# Nanobody against a Chloroflexota DUF4242 domain-containing protein

Target sequence: MARFMCESYPIGIERNQLAATVDNAREIAAEMRAAGVLVNLLSSTFVPADDALFCVVEAPSDAEVISLGKRSGLQFAHVVEAFDVSTEAQTSRRE

Starting nanobody, numbered sequentially along the chain: QVQLVESGGGLVQPGRSLRLSCAASGYTVSEYLMAWYRQAPGKQRELVASIFISGKTSYADSVKGRFTISRDNGKNTVYLQMNSLKPEDTAVYYCNVAYSDYWGQGTQVTVSS

A model of the two together, with the target as the first chain:
């Protein structure tokens, strides 16, 4: 499983409509998981200054992420593998 | 070939109703999020209404309570029922699949006394 940062640029959408679209995306992800396709929408954050929605999606590959985007209407324009950066030191300092 | 053909626009007086139709070919409308957008001259295209695969709907605040999106899966058609029309509803209306960048010709709605 990998994490992906996904960018969308919804044109002319109001916040309530965007919230409904994200809720729909979560429902679609649940249907995909029930069908054996491992995909999780972990977070969604809208940045008004950029007119951009950023989603973090967990999946085995970008293929599942792209499929979620198309089916949900999130229409990810950019999908890249990402990982969390922690300010806490890692406990595993093995070599 | 994928095509979306909008129809049902016209010139109407404020307070009247119109029903827009979107005939789809190359799509099965029940398998996608379907939407109506509109664009007035010199303005950004805006999302008016959506119908999700589940049948749930959402609307822009400016049209909530006046407009209803629906679909007829047997006819593979999406509708926008527009009641209590106002001059500010004047625009070209576009049917859309899944918020994609595919756009048809649209249908003109003009609300004027």
């Amino acid at each position: 499983m990998a994490r992906f940062m996904c960018e969308s640029y919804p044109i002319g959408i109001e916040r309530n409509q965007l919230a409904a679209t994200v809720d729909n995306a979560r429902e679609i992800a649940a249907e995909m998981r029930a069908a054996g396709v491992l995909v999780n929408l972990l977070s969604s954050t809208f940045v008004p200054a950029d007119d951009a929605l950023f989603c973090v999606v967990e999946a085995p590959s970008d293929a599942e992420v792209i499929s979620l985007g198309k089916r949900s209407g999130l229409q990810f324009a950019h999908v890249v593998e990402a990982f969390d950066v922690s300010t806490e030191a890692q406990t595993s300092r093995r070599e | 070939q994928v095509q979306l053909v909008e129809s049902g626009g016209g010139l109407v007086q404020p307070g009247r109703s119109l029903r827009l139709s979107c005939a789809a070919s190359g799509y099965t409308v029940s398998e996608y999020l379907m939407a109506w957008y509109r664009q007035a001259p010199g303005k950004q295209r805006e999302l008016v209404a959506s119908i999700f695969i589940s049948g749930k709907t959402s609307y822009a605040d400016s049209v909530k309570g006046r407009f209803t999106i629906s679909r007829d899966n047997g006819k593979n058609t999406v509708y926008l029922q527009m009641n209590s029309l106002k001059p500010e509803d004047t625009a070209v209306y576009y049917c859309n699949v899944a918020y994609s960048d595919y756009w048809g010709q649209g249908t003109q709605v003009t609300v004027s006394s």

All structures and binding outcomes here were predicted computationally, and none was measured.

## CDR2 and the target helix around Asn24

The F52A/S100K variant was dropped, with far weaker predicted binding. In the starting design, the binder's Phe52 in CDR2 lay against target Ala20, Thr21 and Asn24, while Ser100 in CDR3 only grazed target Gln75. The variant could not be placed reliably on the target. Losing the ring was a plausible cause, but the two swaps were not separated.

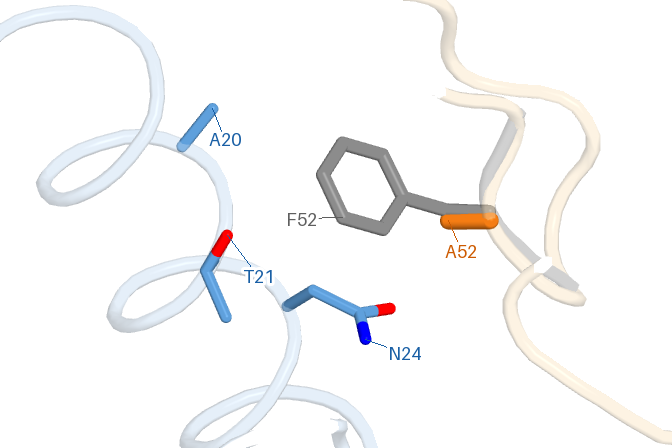
F52A near target Ala20, Thr21 and Asn24, with the variant laid onto the earlier pose (old side chain gray, new one orange, target residues blue). The close-ups each come from a single predicted structure, whose polar contacts are dashed; the description keeps to bonds found in a majority of the models.

Predicted affinity after S54R/Y59Q fell far below that of the current lead, still the starting design. Ser54 had brushed target Glu27, and the backbone of Tyr59 had hydrogen-bonded to target Asn16. Arginine might have paired with the glutamate, but no dependable complex emerged, and either swap could have been responsible.

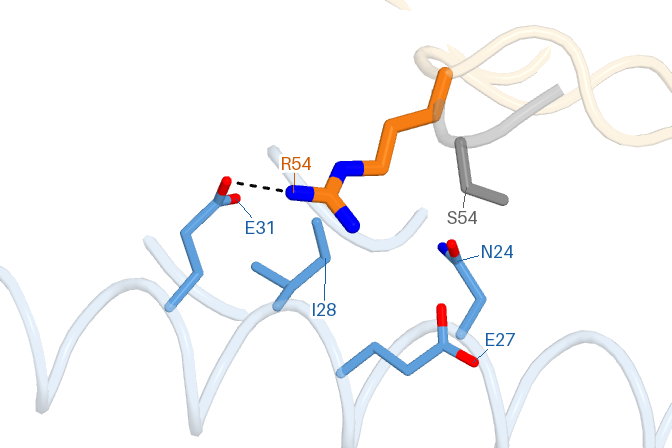
S54R with target Asn24, Glu27, Ile28 and Glu31.

Edited by F52R alone, the binder was expected to bind much less strongly, and its position on the target became uncertain. A flexible, charged side chain was probably a poor substitute for a flat ring covering the small, uncharged target residues Ala20 and Thr21.

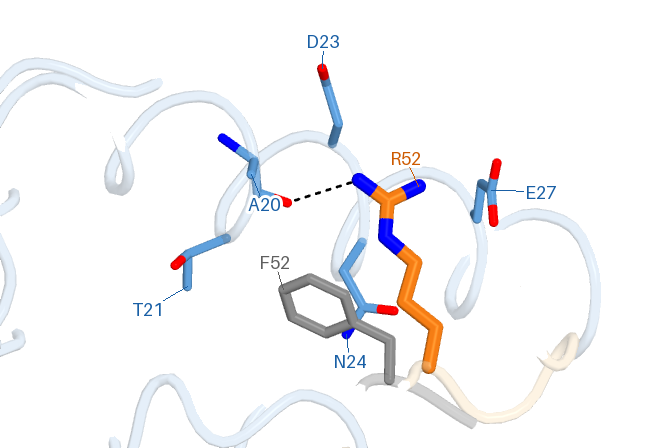
F52R with target Ala20, Thr21, Asp23, Asn24 and Glu27.

When F52Y/S100N was introduced, modelled binding was greatly weakened. Tyr52 kept target Ala20 and Asn24 but lost Thr21, and Asn100 touched target Gln75 as lightly as serine had. The binder's Tyr99 gained a contact with target Ile13. The added hydroxyl may have disturbed the ring's fit, although this pair could not establish that.

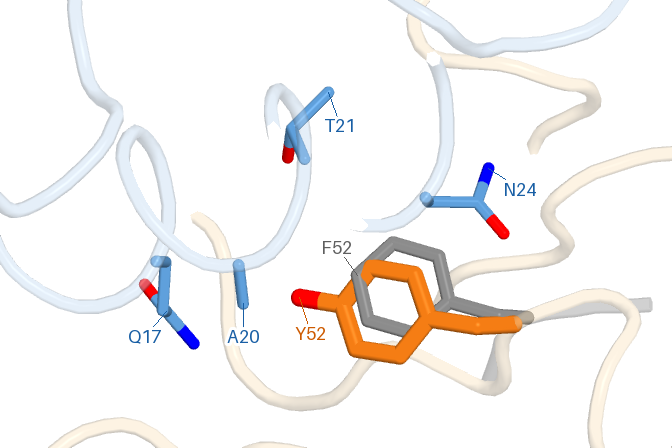
F52Y with target Gln17, Ala20, Thr21 and Asn24.

For F52N/A98H, predicted binding worsened sharply. The swaps put a small polar amide in place of the ring and enlarged CDR3's Ala98, whose backbone had hydrogen-bonded to target Gln75. With no trustworthy pose, the effect of the histidine could not be told apart from the loss of Phe52.

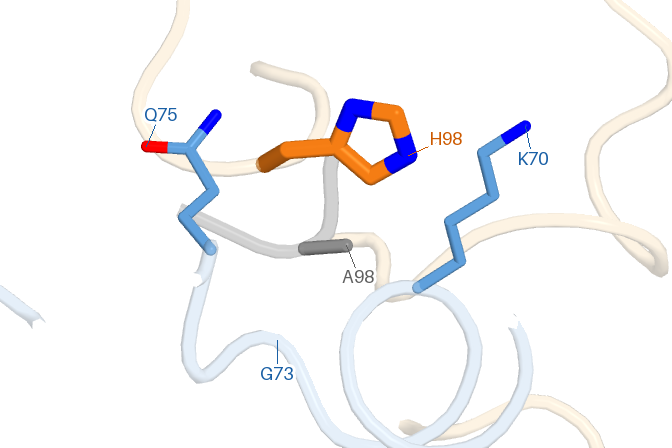
A98H with target Lys70, Gly73 and Gln75.

## Binder positions 56 to 59

The K56T variant was set aside, being predicted to bind far worse. Lys56 had formed a salt bridge with target Glu27, whereas the short, neutral threonine made no lasting contact. New packing of binder Ile53 on target Ile28 and of Tyr99 on target Ile13 did not compensate, which suggested that the charge pair mattered.

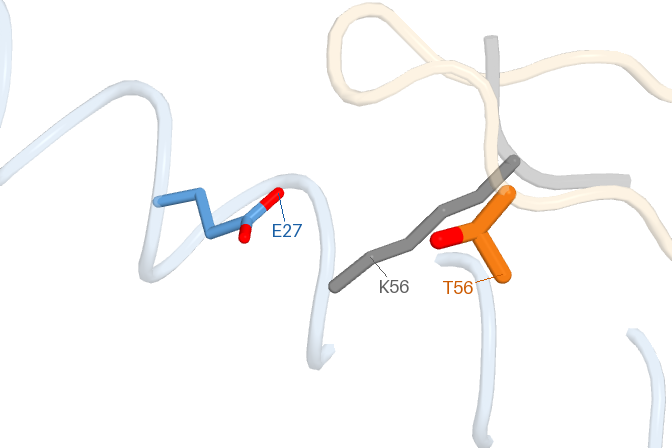
K56T with target Glu27.

Computed affinity following Y59D decreased. Asp59 lost the backbone hydrogen bond to target Asn16 and only skimmed Gln17. Binder Leu47 gave up its backbone bond to target Gly12 and its packing on Ile13, and binder Glu46 moved away from the like charge of target Glu14. Meanwhile CDR1 residues 31 to 33 picked up target Arg71 and Ser72, so the binder appeared to have tilted away from its framework contacts.

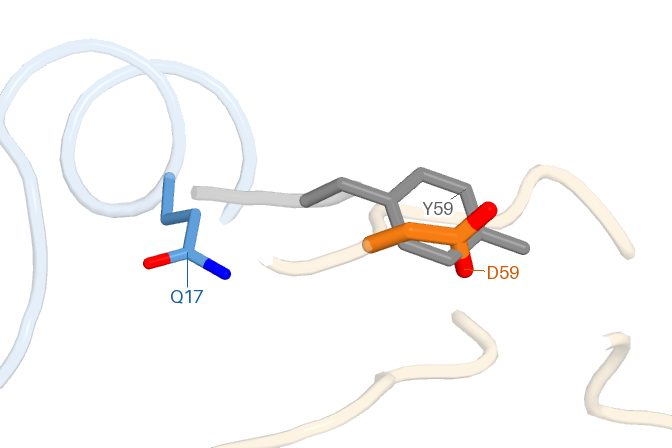
Y59D with target Gln17.

With Y59L, the binder was predicted to hold the target much less tightly. Leucine also lost the bond to target Asn16 and scarcely reached Gln17, while binder Tyr99 gained target Ile13. Since both an acidic and a hydrophobic replacement broke a bond made by the backbone, the tyrosine ring may have been holding this stretch in position.

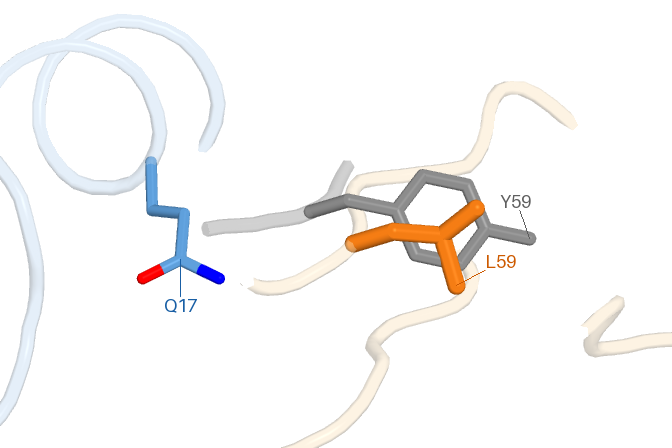
Y59L with target Gln17.

Introducing S58V weakened predicted binding severely. Ser58 had sat at the fringe of target Gln17 and Ala20, and valine packed directly on Gln17. Binder Ile53 and Tyr99 gained target Ile28 and Ile13, respectively, and the like-charge approach of Glu46 disappeared. However, Leu47 lost its backbone bond to target Gln17, and Lys56 lost its salt bridge. The branched side chain probably pushed its neighbours out of place.

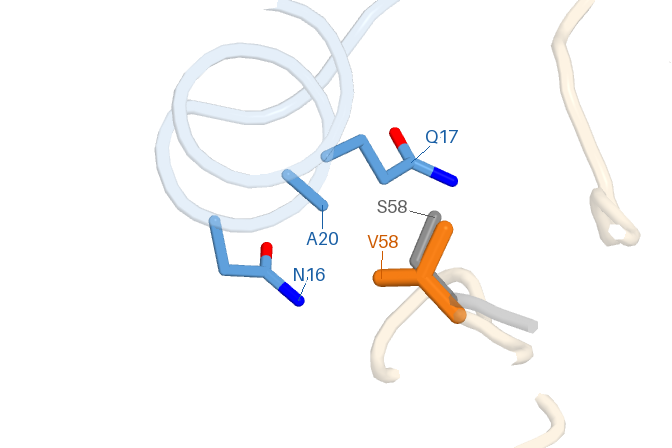
S58V with target Asn16, Gln17 and Ala20.

## CDR3 and target Lys70 to Gln75

In the case of S100P, modelled binding became far worse. Proline made no steady target contact, and the adjacent Tyr99 left target Thr21 and Gly73 for Lys70, giving up its hydrogen bond to Thr21. Proline restricts the backbone, so it likely reshaped the loop even from a position that had hardly met the target.

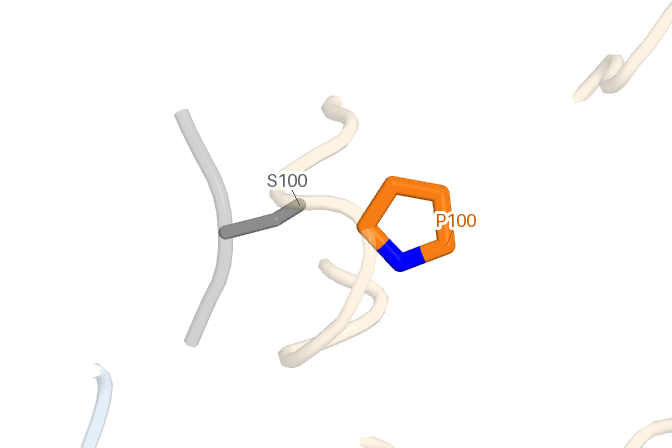
S100P, with the old binder laid onto the new pose and no target residue close enough to draw.

The A98N variant was kept as the current lead, with better predicted binding. Asn98 preserved the backbone hydrogen bond to target Gln75 and added a side-chain bond to the backbone of target Lys70. The amide seemed to reach a polar partner that alanine's methyl group could not use, at no cost to existing contacts.

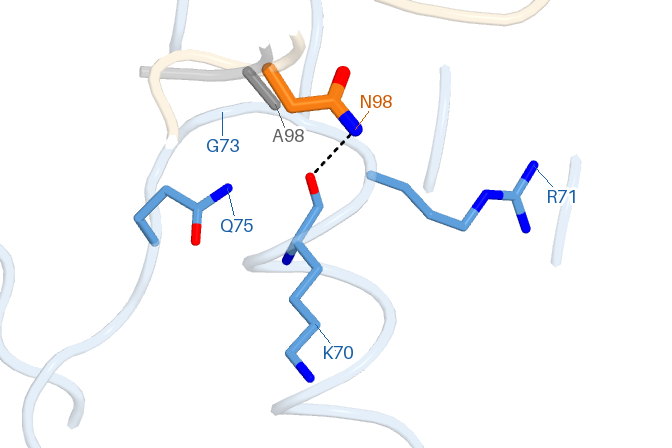
A98N with target Lys70, Arg71, Gly73 and Gln75.

Against this new lead, predicted affinity after Y99T decreased. Tyr99 had hydrogen-bonded to target Thr21 and packed on Thr21 and Gly73. Threonine no longer reached Thr21, instead bonding to the backbone of Gly73 and resting against Gly73 and Gln75. A small polar side chain may have supplied too little nonpolar surface here.

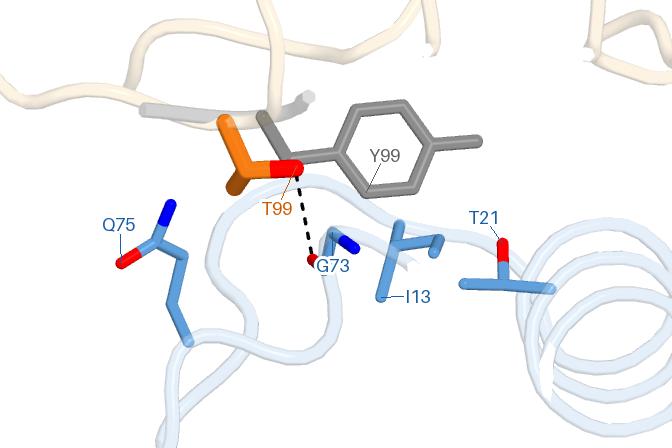
Y99T with target Ile13, Thr21, Gly73 and Gln75.

## The three CDRs across both target surfaces

Given L33I/N98V, the binder was expected to bind far less strongly, and no convincing complex was obtained. Leu33 in CDR1 had lightly touched target Asn24, Ser72 and Gly73. Valine could not reproduce the side-chain bond from Asn98 to target Lys70, but the altered branching at position 33 might also have contributed.

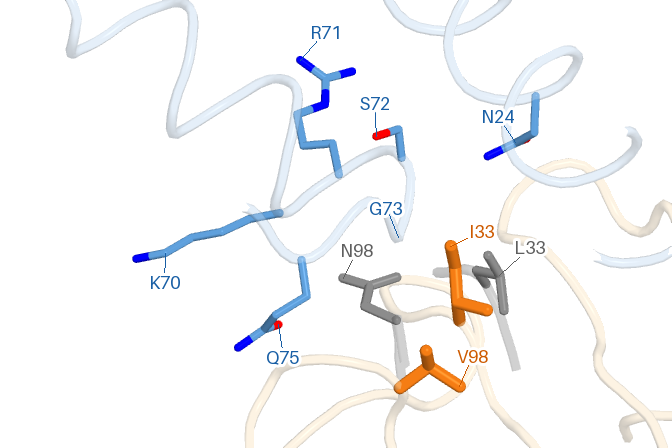
L33I/N98V with target Asn24, Lys70, Ser72, Gly73 and Gln75.

When F52L/K56E was made in the current lead, computed binding was drastically weakened and the pose became unreliable. Leucine kept position 52 hydrophobic but removed the ring, and glutamate put a negative charge where lysine had paired with target Glu27. Either change could have been enough.

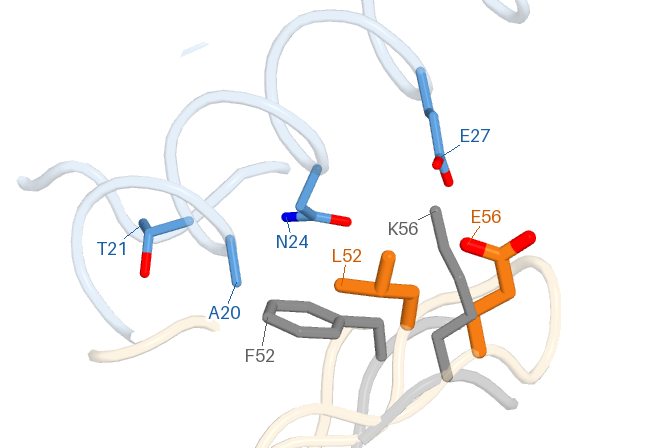
F52L/K56E with target Ala20, Thr21, Asn24 and Glu27.

With F52Y/I53T, predicted binding worsened. Tyr52 retained the packing on target Ala20, Thr21 and Asn24 and added a hydrogen bond to Thr21. Thr53 just brushed Asn24, where isoleucine had made no stable contact. These contacts did not explain the decline.

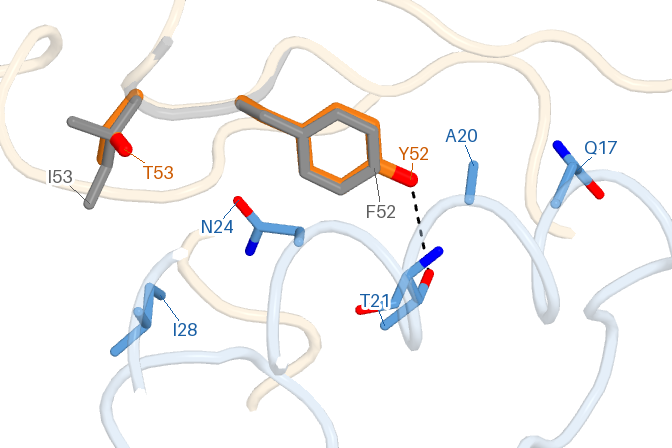
F52Y/I53T with target Gln17, Ala20, Thr21, Asn24 and Ile28.

The single F52Y variant was also dropped, with far poorer predicted binding. The ring kept its three partners and its hydroxyl bonded to the backbone of target Gln17, while binder Ile53 gained target Asn24, Glu27 and Ile28. Yet Leu47 lost its backbone bonds to target Gly12 and Gln17, and the Lys56 salt bridge broke. Accommodating the hydroxyl apparently shifted the binder, a penalty that I53T seemed to have softened in the previous variant.

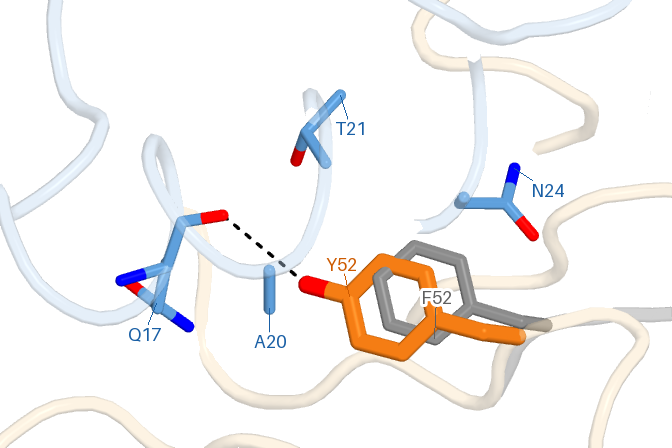
F52Y with target Gln17, Ala20, Thr21 and Asn24.

Modelled affinity following L33Q/F52M dropped steeply, and the binder could not be positioned with any certainty. Glutamine made the edge contact at position 33 polar, and methionine replaced the rigid ring with a flexible chain. The result fitted a need for phenylalanine at 52, without isolating it.

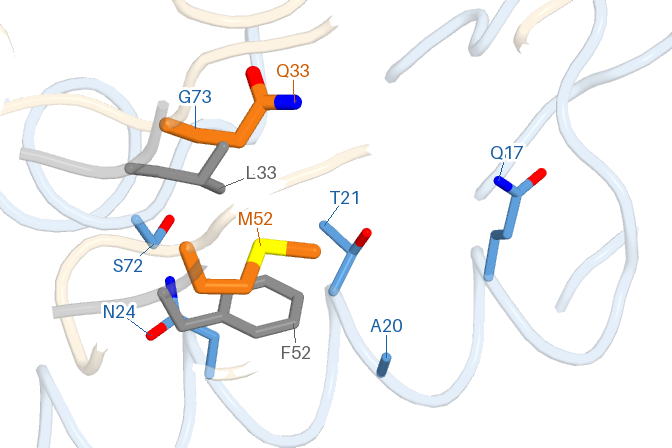
L33Q/F52M with target Ala20, Thr21, Asn24, Ser72 and Gly73.

Carrying N98E/Y99L, the binder was predicted to bind more strongly, and this variant became the current lead. Glu98 kept the backbone bond to target Gln75 and traded asparagine's bond to the Lys70 backbone for packing and a salt bridge with that lysine. Leu99 packed on target Gly73 and no longer touched Thr21, so that contact was dispensable in this setting. The new charge pair was an attractive explanation, but neither swap was tested alone.

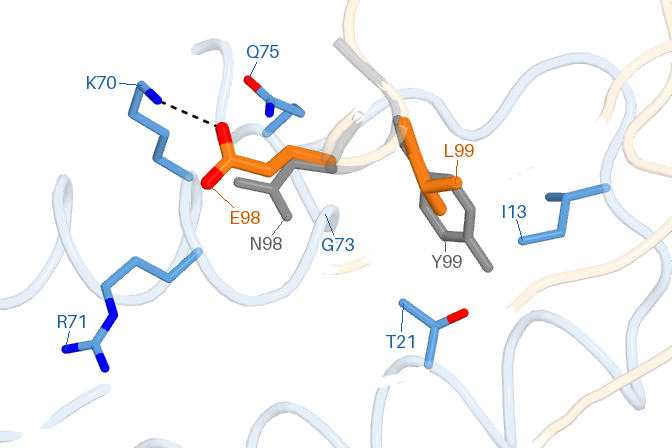
N98E/Y99L with target Ile13, Thr21, Lys70, Gly73 and Gln75.

When F52S was introduced into that lead, predicted binding was greatly weakened, with no credible pose. Serine was probably too small and polar to cover target Ala20, Thr21 and Asn24, and the revised CDR3 did not make up for it.

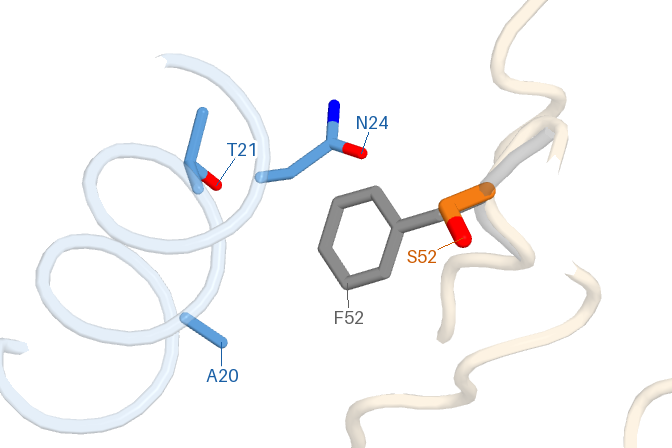
F52S near target Ala20, Thr21 and Asn24, with the variant laid onto the earlier pose.

## The whole interface

The best design was the N98E/Y99L variant, which differed from the start by A98E/Y99L. It had a confidently modelled interface and was predicted to bind far better than the starting nanobody.

Final sequence: QVQLVESGGGLVQPGRSLRLSCAASGYTVSEYLMAWYRQAPGKQRELVASIFISGKTSYADSVKGRFTISRDNGKNTVYLQMNSLKPEDTAVYYCNVELSDYWGQGTQVTVSS

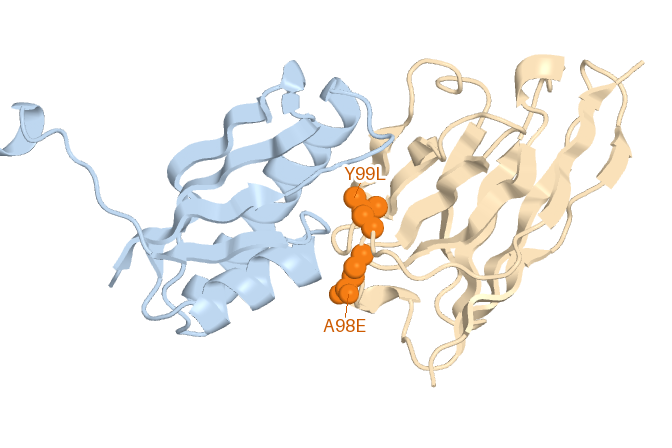
The final complex, with the target pale blue, the binder pale orange and the side chains that differ from the start as orange spheres.

The predictions favored keeping the CDR2 side intact: phenylalanine at 52 over target Ala20, Thr21 and Asn24, lysine at 56 opposite target Glu27, a small serine at 58, and tyrosine at 59 beside target Asn16. The binder's framework also carried part of the interface, with Gln44 on target Ile11 and Leu47 against target Gly12, Ile13 and Gln17. Binder Glu46 and Asp61 remained near the like charge of target Glu14, and swaps there went untested.

In CDR3, the predictions favored a polar side chain at 98 that engaged target Lys70 while the backbone held Gln75. Asparagine served, and glutamate together with a hydrophobic leucine at 99, resting on target Gly73, did best. They disfavored every tested replacement of Phe52 or Tyr59, even Phe52 to tyrosine, along with loss of the positive charge at 56, valine at 58, threonine at 99 and proline at 100. New contacts did not pay when they came at the expense of the Leu47 backbone bonds or the Lys56 salt bridge.